# Designing a nanobody against a carboxymuconolactone decarboxylase-like protein

The target is a carboxymuconolactone decarboxylase-like domain-containing protein from Mycosphaerellales.

Target sequence: MTDRLPPVKREDLPLSEQGSFDSLADLAGNLFGPPEQSPFVYRRASDDAFVGPFPLFLAAPEAGEHSMALFGKIGAIPGLPPDAREVAILTVGAHYQAAYELYAHVNVAKKKVEMAEEIVDAIARGEKPEVMNEECDVAYEAAKYLVGTPGPLPKELWERSMKVFGKQGTVVLVHYVGAYAYTCIMLNAMDCPVPEDE

Starting nanobody, numbered sequentially along the chain: EVQLVESGGGLVQAGGSLRLSCAASGFIFSGSITTWYRQAPGKEREWVAAISSNGITYYADSVKGRFTISRDNSKNTVYLQMNSLKPEDTAVYYCNVEENGGFFYPDLYWGQGTQVTVSS

A model of the two together, with the target as the first chain:
């Protein structure tokens, strides 16, 4: 089931690679906080193994560390409200059917952003919720188009985004869509499962 | 424990000015993103202005040139200076703080809101 890139324990790596594990663990701790405080499992409590996209990041640590650093910088840019952000992320996750991504961000949307469960669940199933505020509706439509339709974003969607988010928030939205498409493709390439309960 | 206290709202004539404050305890603003939102009765909330952890400011088009967000680290306070106020600016204004950058999951804190009413 998880044989492509299985969960990674520090002690299972060659000594020459344990430094990269430690560097990635420091980056993850800075971005997510302690694993026990995270709304989703990214390190197993039983053996401290990395799960999710981290085994792939560890297999090519320069690319993995730079990707995490980029994600940290994107996250530091204001202008995209947290609920619109999760709408975009879940829309991308639903498009790619990336099980771990959907698991993680359903938990974030419900537990940290406190979005209505029916909205979160509909998007995670690949369905557009019947009612959302304008910011979330724009985020949904733009994300769905960008990942599902070749070619430029339609002028109408660009203009709607500019109206509700401005230039900076629109750029941040595009960054989130791209970053999570990248992550979803990696998760699907390794057939990353949802973590089991511990 | 994080607490956000907003102040500075009130009643003002069109064309007037108000300065909103968001004072924080339990964390330092310089490590977080602070955003002002507003919500008028019967309307959806609206993003207004934000200041990043490194001090870069962002504004909604409806307020550019009229509103200025700033941060005073010595007082652990974020301000929203509102000039040339219009009746359309009438709303409850909320301070929101995001810790931990916000990319993977934000820790979100909200103030209780302060009423701004602009009369014609």

Every structure and binding outcome here is a computed prediction, and nothing has been measured.

## Step 1: E to D at position 98, P to G at 106, D to G at 107

Q: How do these replacements in the binder's CDR3 loop compare with the start?

A: The variant ranks worse, with no reliable pose. E98 and D107 originally form salt bridges with target R85 and K112, while P106 rests against target V113. Aspartate shortens the reach of one charge, glycine removes the other, and the added flexibility may unsettle the loop.

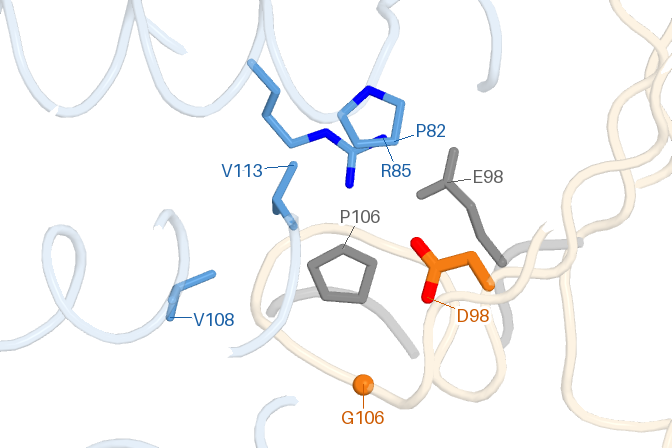
P to G at 106 and E to D at 98 (old side chains gray, new orange), with target P82, R85 and V113 in blue. Here and below, any dashes link polar atoms that lie close in one sampled model; the text counts only contacts that most of the models share.

## Step 2: F to W at position 103, Y to M at 105, D to E at 107

Q: What follows from these CDR3 replacements?

A: The predicted effect is negative, and the placement becomes uncertain. Binder F103 sits among the target's helical residues F71, I74, G75, Y176, A179 and Y180, where tryptophan may be too bulky. Binder Y105 lies against target F32, S38, P39, F40, V108 and K112, which methionine may cover less well than a ring.

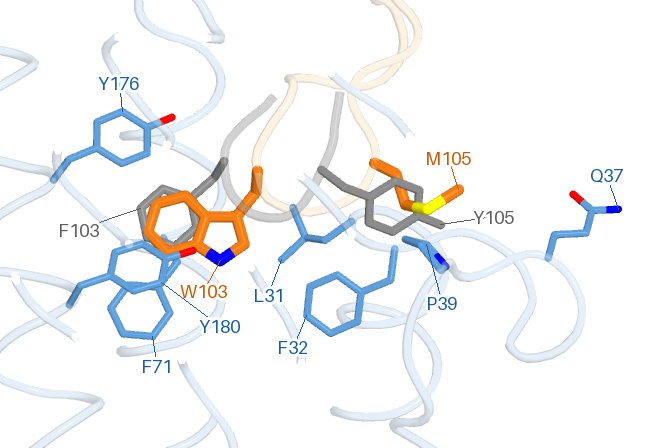
F to W at 103 and Y to M at 105, with target F32, P39, F71 and Y180.

## Step 3: G to H at position 102, F to K at 103, F to R at 104

Q: How does CDR3 fare with basic side chains?

A: By the model, it is less likely to bind, and no convincing pose emerges. Binder F104 ordinarily touches target L31, F32, M68 and F71. Putting charges in place of both phenylalanines probably suits their nonpolar surroundings poorly.

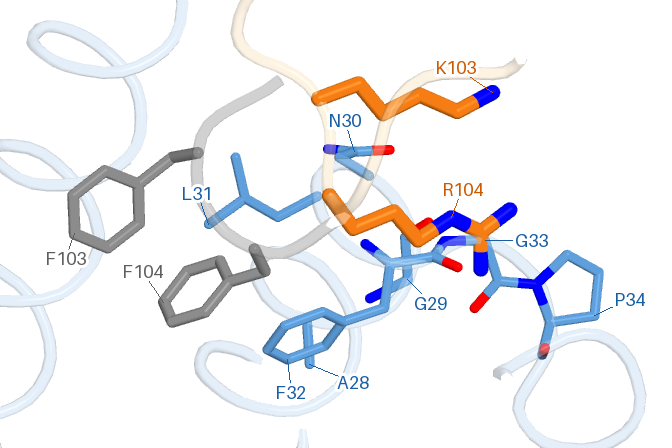
F to R at 104 and F to K at 103, overlaid on the earlier pose, with target N30, L31 and F32.

## Step 4: Y to R at position 58, F to S at 104, L to I at 108

Q: What happens when CDR2 and CDR3 change together?

A: The combination is predicted to be harmful, leaving no dependable pose. In the running best, Y58 meets target P78 and Q168, and L108 meets target P82 and V113. Serine at 104 gives up a large hydrophobic surface, a plausible but unisolated cause.

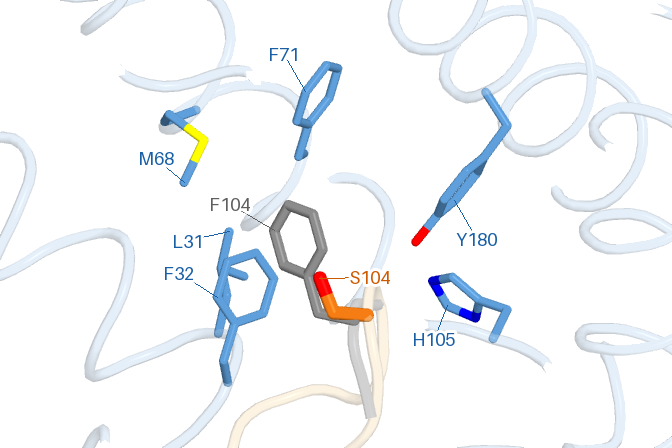
F to S at 104, with target L31, F32, M68 and F71.

## Step 5: G to F at position 102, Y to I at 105, L to R at 108

Q: Where do these CDR3 replacements leave the design?

A: It ranks worse and cannot be placed with confidence. The backbone of binder G102 hydrogen-bonds to target R85, and a phenyl ring might crowd that approach. The variant also loses the ring at 105 and puts a charge at a nonpolar contact at 108.

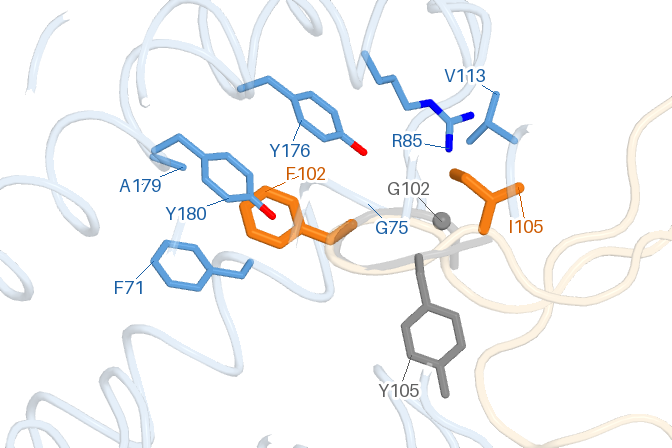
Y to I at 105 and G to F at 102, with target R85, V113 and Y180.

## Step 6: S to G at position 52, N to Q at 100, F to W at 103

Q: What does this mix of CDR2 and CDR3 replacements do?

A: Weaker binding is predicted, without a settled pose. Binder S52 contacts target P78, whereas N100 only grazes target L31. Tryptophan at 103 recurs from step 2, which suggests a poor fit, though it is never tested alone.

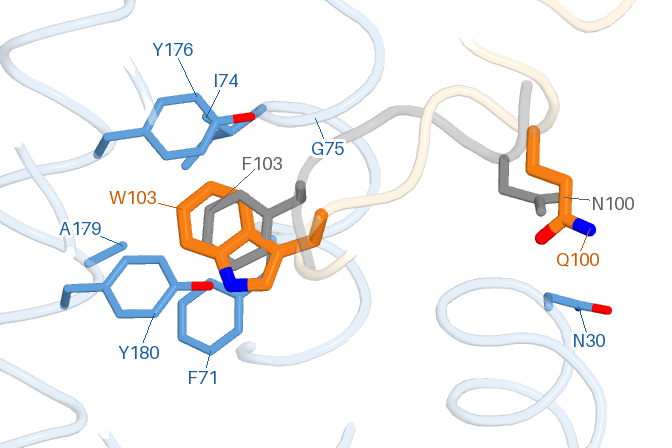
F to W at 103 and N to Q at 100, with target N30, F71, Y176 and Y180.

## Step 7: Y to L at position 58, E to Y at 98, L to E at 108

Q: What if CDR3's acid moves and CDR2 loses a ring?

A: The predicted effect is negative, and the pose is unreliable. Tyrosine cannot reproduce the salt bridge to target R85, and glutamate probably suits target P82 and V113 less well than leucine. The contribution of position 58 is unclear.

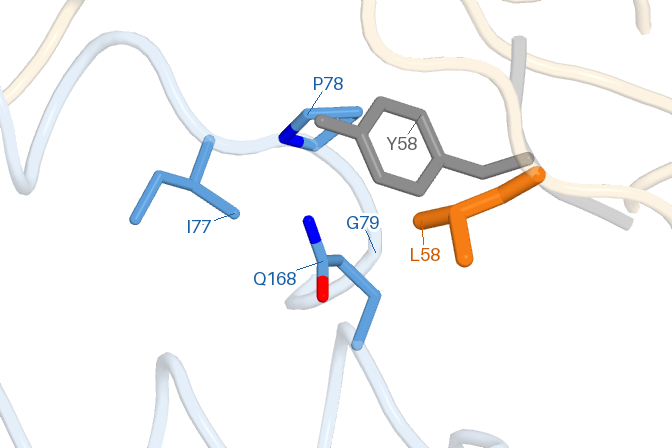
Y to L at 58, with target P78, G79 and Q168.

## Step 8: Y to V at position 58, F to W at 104, Y to F at 105

Q: How does the binder fare with these aromatics exchanged?

A: It ranks far better and becomes the running best, carrying all three replacements forward. W104 keeps target F32 and F71 and trades L31 and M68 for Y180. F105 retains tyrosine's packing partners but loses its hydrogen bond to the backbone of target F32. V58 keeps target P78 and Q168 and adds G79.

Elsewhere, binder I56 reaches target P78, while binder E44, W47 and A50 lose contacts. The larger ring at 104 may fill its hydrophobic site better, but credit belongs to the set.

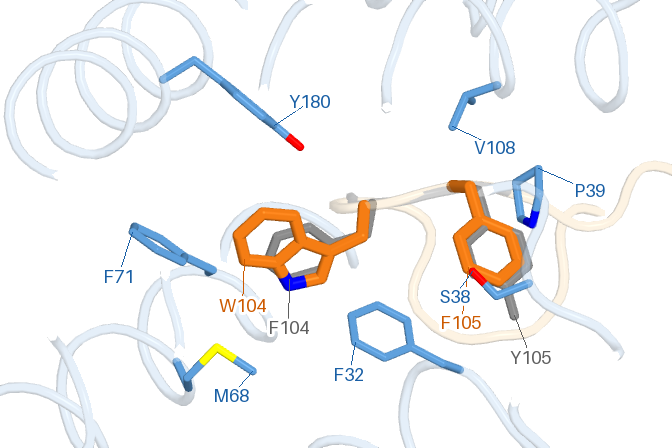
Y to F at 105 and F to W at 104, with target F32, P39, F71 and Y180.

## Step 9: A to W at position 50, S to T at 52, L to R at 108

Q: What comes of enlarging side chains in CDR2 and CDR3?

A: The variant is much less likely to bind, by the model, and has no trustworthy pose. Binder A50 and S52 lie near target P78, where extra bulk may clash. Arginine at 108 could also be repelled by nearby target K112.

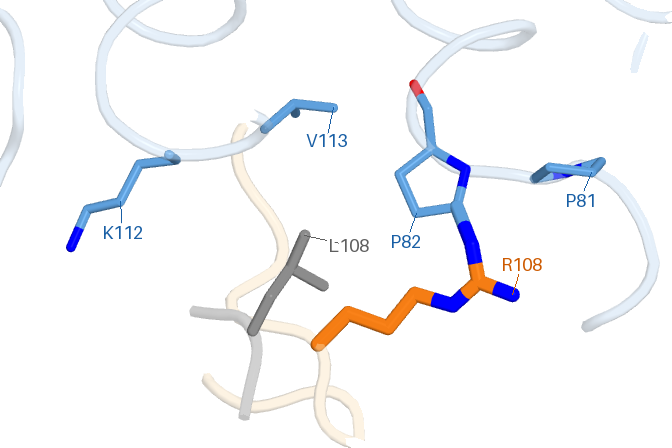
L to R at 108, with target P82, K112 and V113.

## Step 10: I to L at position 33, E to K at 98, F to Y at 103

Q: How does this step across CDR1 and CDR3 compare?

A: It ranks far worse, with its placement unresolved. Binder I33 normally contacts target A76 and P78. Lysine at 98 would face target R85 with a like charge, and tyrosine adds a hydroxyl to the largely nonpolar site at 103. Either could matter.

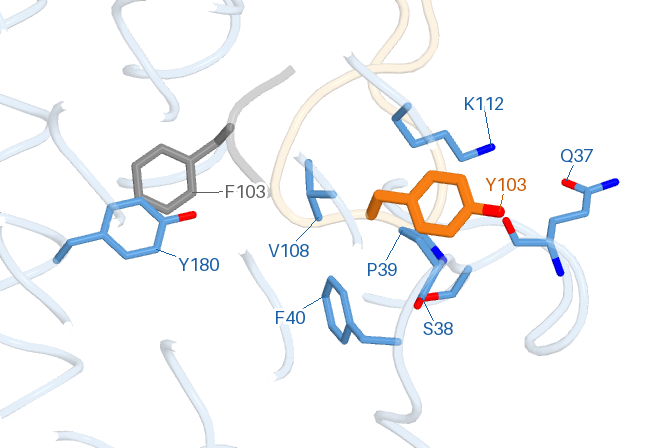
F to Y at 103, overlaid on the earlier pose, with target F40, V108 and Y180.

## Step 11: S to A at position 52, E to Q at 98, P to T at 106

Q: What happens with a neutral amide in place of this CDR3 acid, alongside the other replacements?

A: The predicted effect is strongly negative. Q98 still touches target P82, but a hydrogen bond replaces the salt bridge to target R85, suggesting that the charge matters. A52 keeps target P78, binder I56 loses it, and T106 leaves target V113.

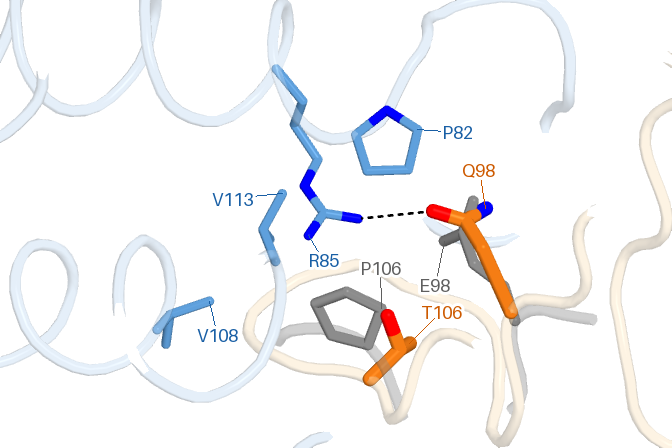
P to T at 106 and E to Q at 98, with target P82, R85 and V113.

## Step 12: I to V at position 33, F to L at 103, L to I at 108

Q: What does swapping hydrophobic residues for one another do?

A: The model predicts much weaker binding and finds no convincing pose. Leucine lacks the flat ring that binder F103 sets against target F71, Y176 and Y180, and valine shortens the reach toward target P78. Shape seems to matter as well as hydrophobicity.

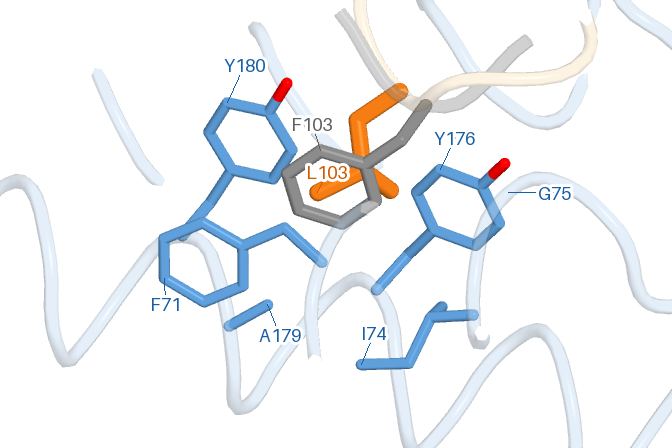
F to L at 103, with target F71, Y176 and Y180.

## Step 13: I to N at position 56, V to Y at 58, P to A at 106

Q: How does the original tyrosine fare in CDR2 with these companions?

A: The set is predicted to be very harmful. N56 loses target P78, Y58 keeps P78 and Q168 but drops G79, and A106 leaves target V113. Binder G102 also loses its bond to target R85. Binder R45 gains salt bridges to target D83 and E135, and W104 reaches target F40, but these apparently cannot compensate.

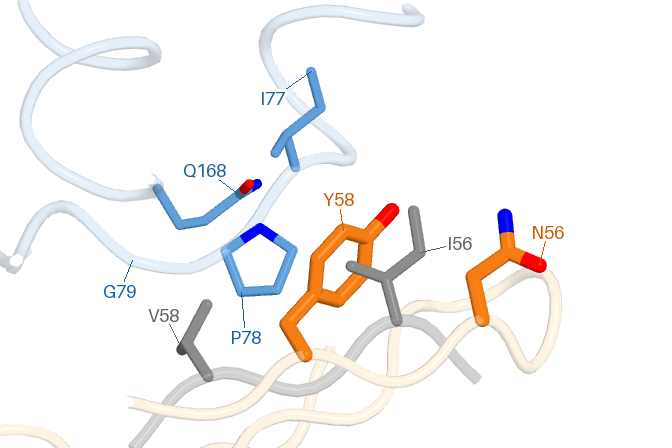
V to Y at 58 and I to N at 56, with target P78, G79 and Q168.

## Step 14: I to V at position 33, V to Q at 58, G to S at 102

Q: What results from touching all three CDRs?

A: The design ranks far worse and lacks a reliable pose. A shorter residue at 33 and a polar one at 58 may weaken packing around target P78. Serine could also disturb the backbone at 102 that bonds to target R85.

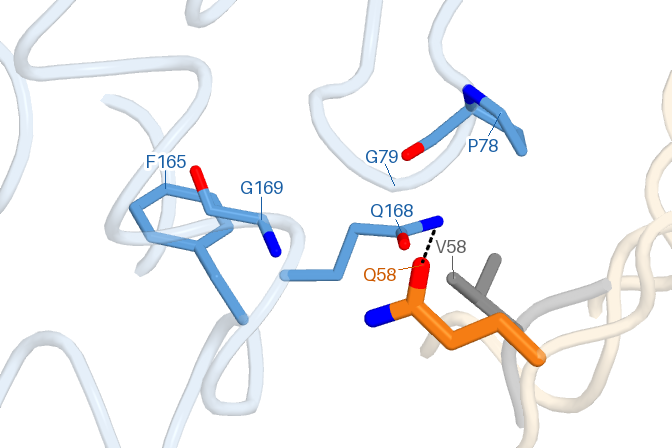
V to Q at 58, with target P78, G79 and Q168.

## Step 15: S to G at position 52, G to M at 101, F to S at 103

Q: What if bulk shifts along CDR3 while CDR2 is trimmed?

A: Binding is predicted to be much weaker. S103 hydrogen-bonds to the backbone of target L31 but abandons phenylalanine's packing, probably the main cost. M101 only brushes target N30, and G52 hardly reaches target P78. Binder I56, G102 and P106 also lose contacts.

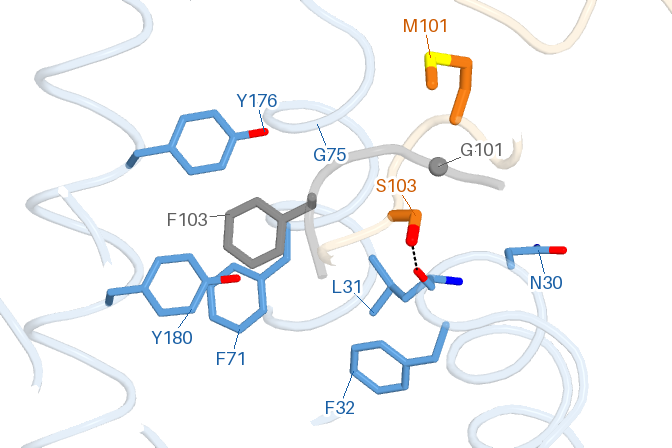
F to S at 103 and G to M at 101, with target N30, L31, F71 and Y180.

## Step 16: N to G at position 100, G to S at 101, P to S at 106

Q: How do small residues flanking CDR3's aromatics fare?

A: The variant ranks better, and all three replacements join the running best. Where G101 merely grazed target G75 and A76, S101 rests against target L31 and F32 and forms a backbone-to-backbone hydrogen bond with L31. This may steady the loop, though its effect is not isolated. G100 remains marginal, and binder E44 gains contact with target N133.

S106 gives up target V113, so losing that contact is unlikely by itself to explain steps 11 and 13.

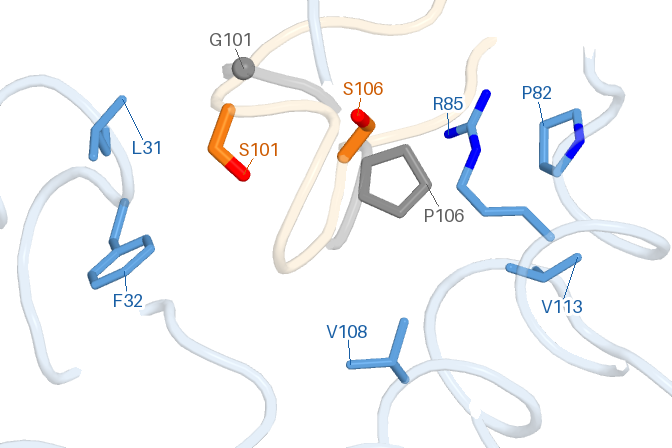
G to S at 101 and P to S at 106, with target L31, F32, R85 and V113.

## What this target wants

The overall best combines steps 8 and 16 and ranks far better than the start, with a confidently predicted interface.

Final nanobody: EVQLVESGGGLVQAGGSLRLSCAASGFIFSGSITTWYRQAPGKEREWVAAISSNGITVYADSVKGRFTISRDNSKNTVYLQMNSLKPEDTAVYYCNVEEGSGFWFSDLYWGQGTQVTVSS

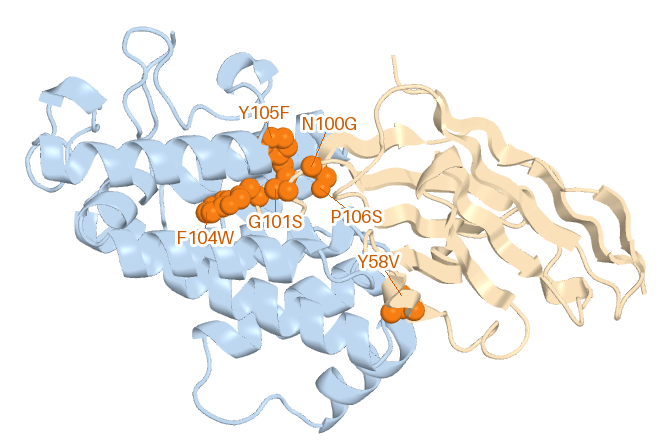
The final complex, with the target pale blue, the binder pale orange and side chains that differ from the start as orange spheres.

The predictions favor an aromatic run in CDR3: F103 against target F71, Y176 and Y180, W104 against target F32, M68, F71, Y180 and T183, and F105 against target F32, P39, F40 and V108. Beside it, they favor small residues, with S101 and G102 making backbone hydrogen bonds.

Acids at binder positions 98 and 107 pair with target R85 and K112, and L108 covers target P82 and V113. Binder I33, S52, I56 and V58 offer compact, mostly nonpolar packing around target P78.

Because replacements always come in groups, the cautions are inferences. The predictions disfavor replacing F103, G102 or E98, removing the rings at 104 or 105, charging position 108, and adding bulk or polarity around target P78.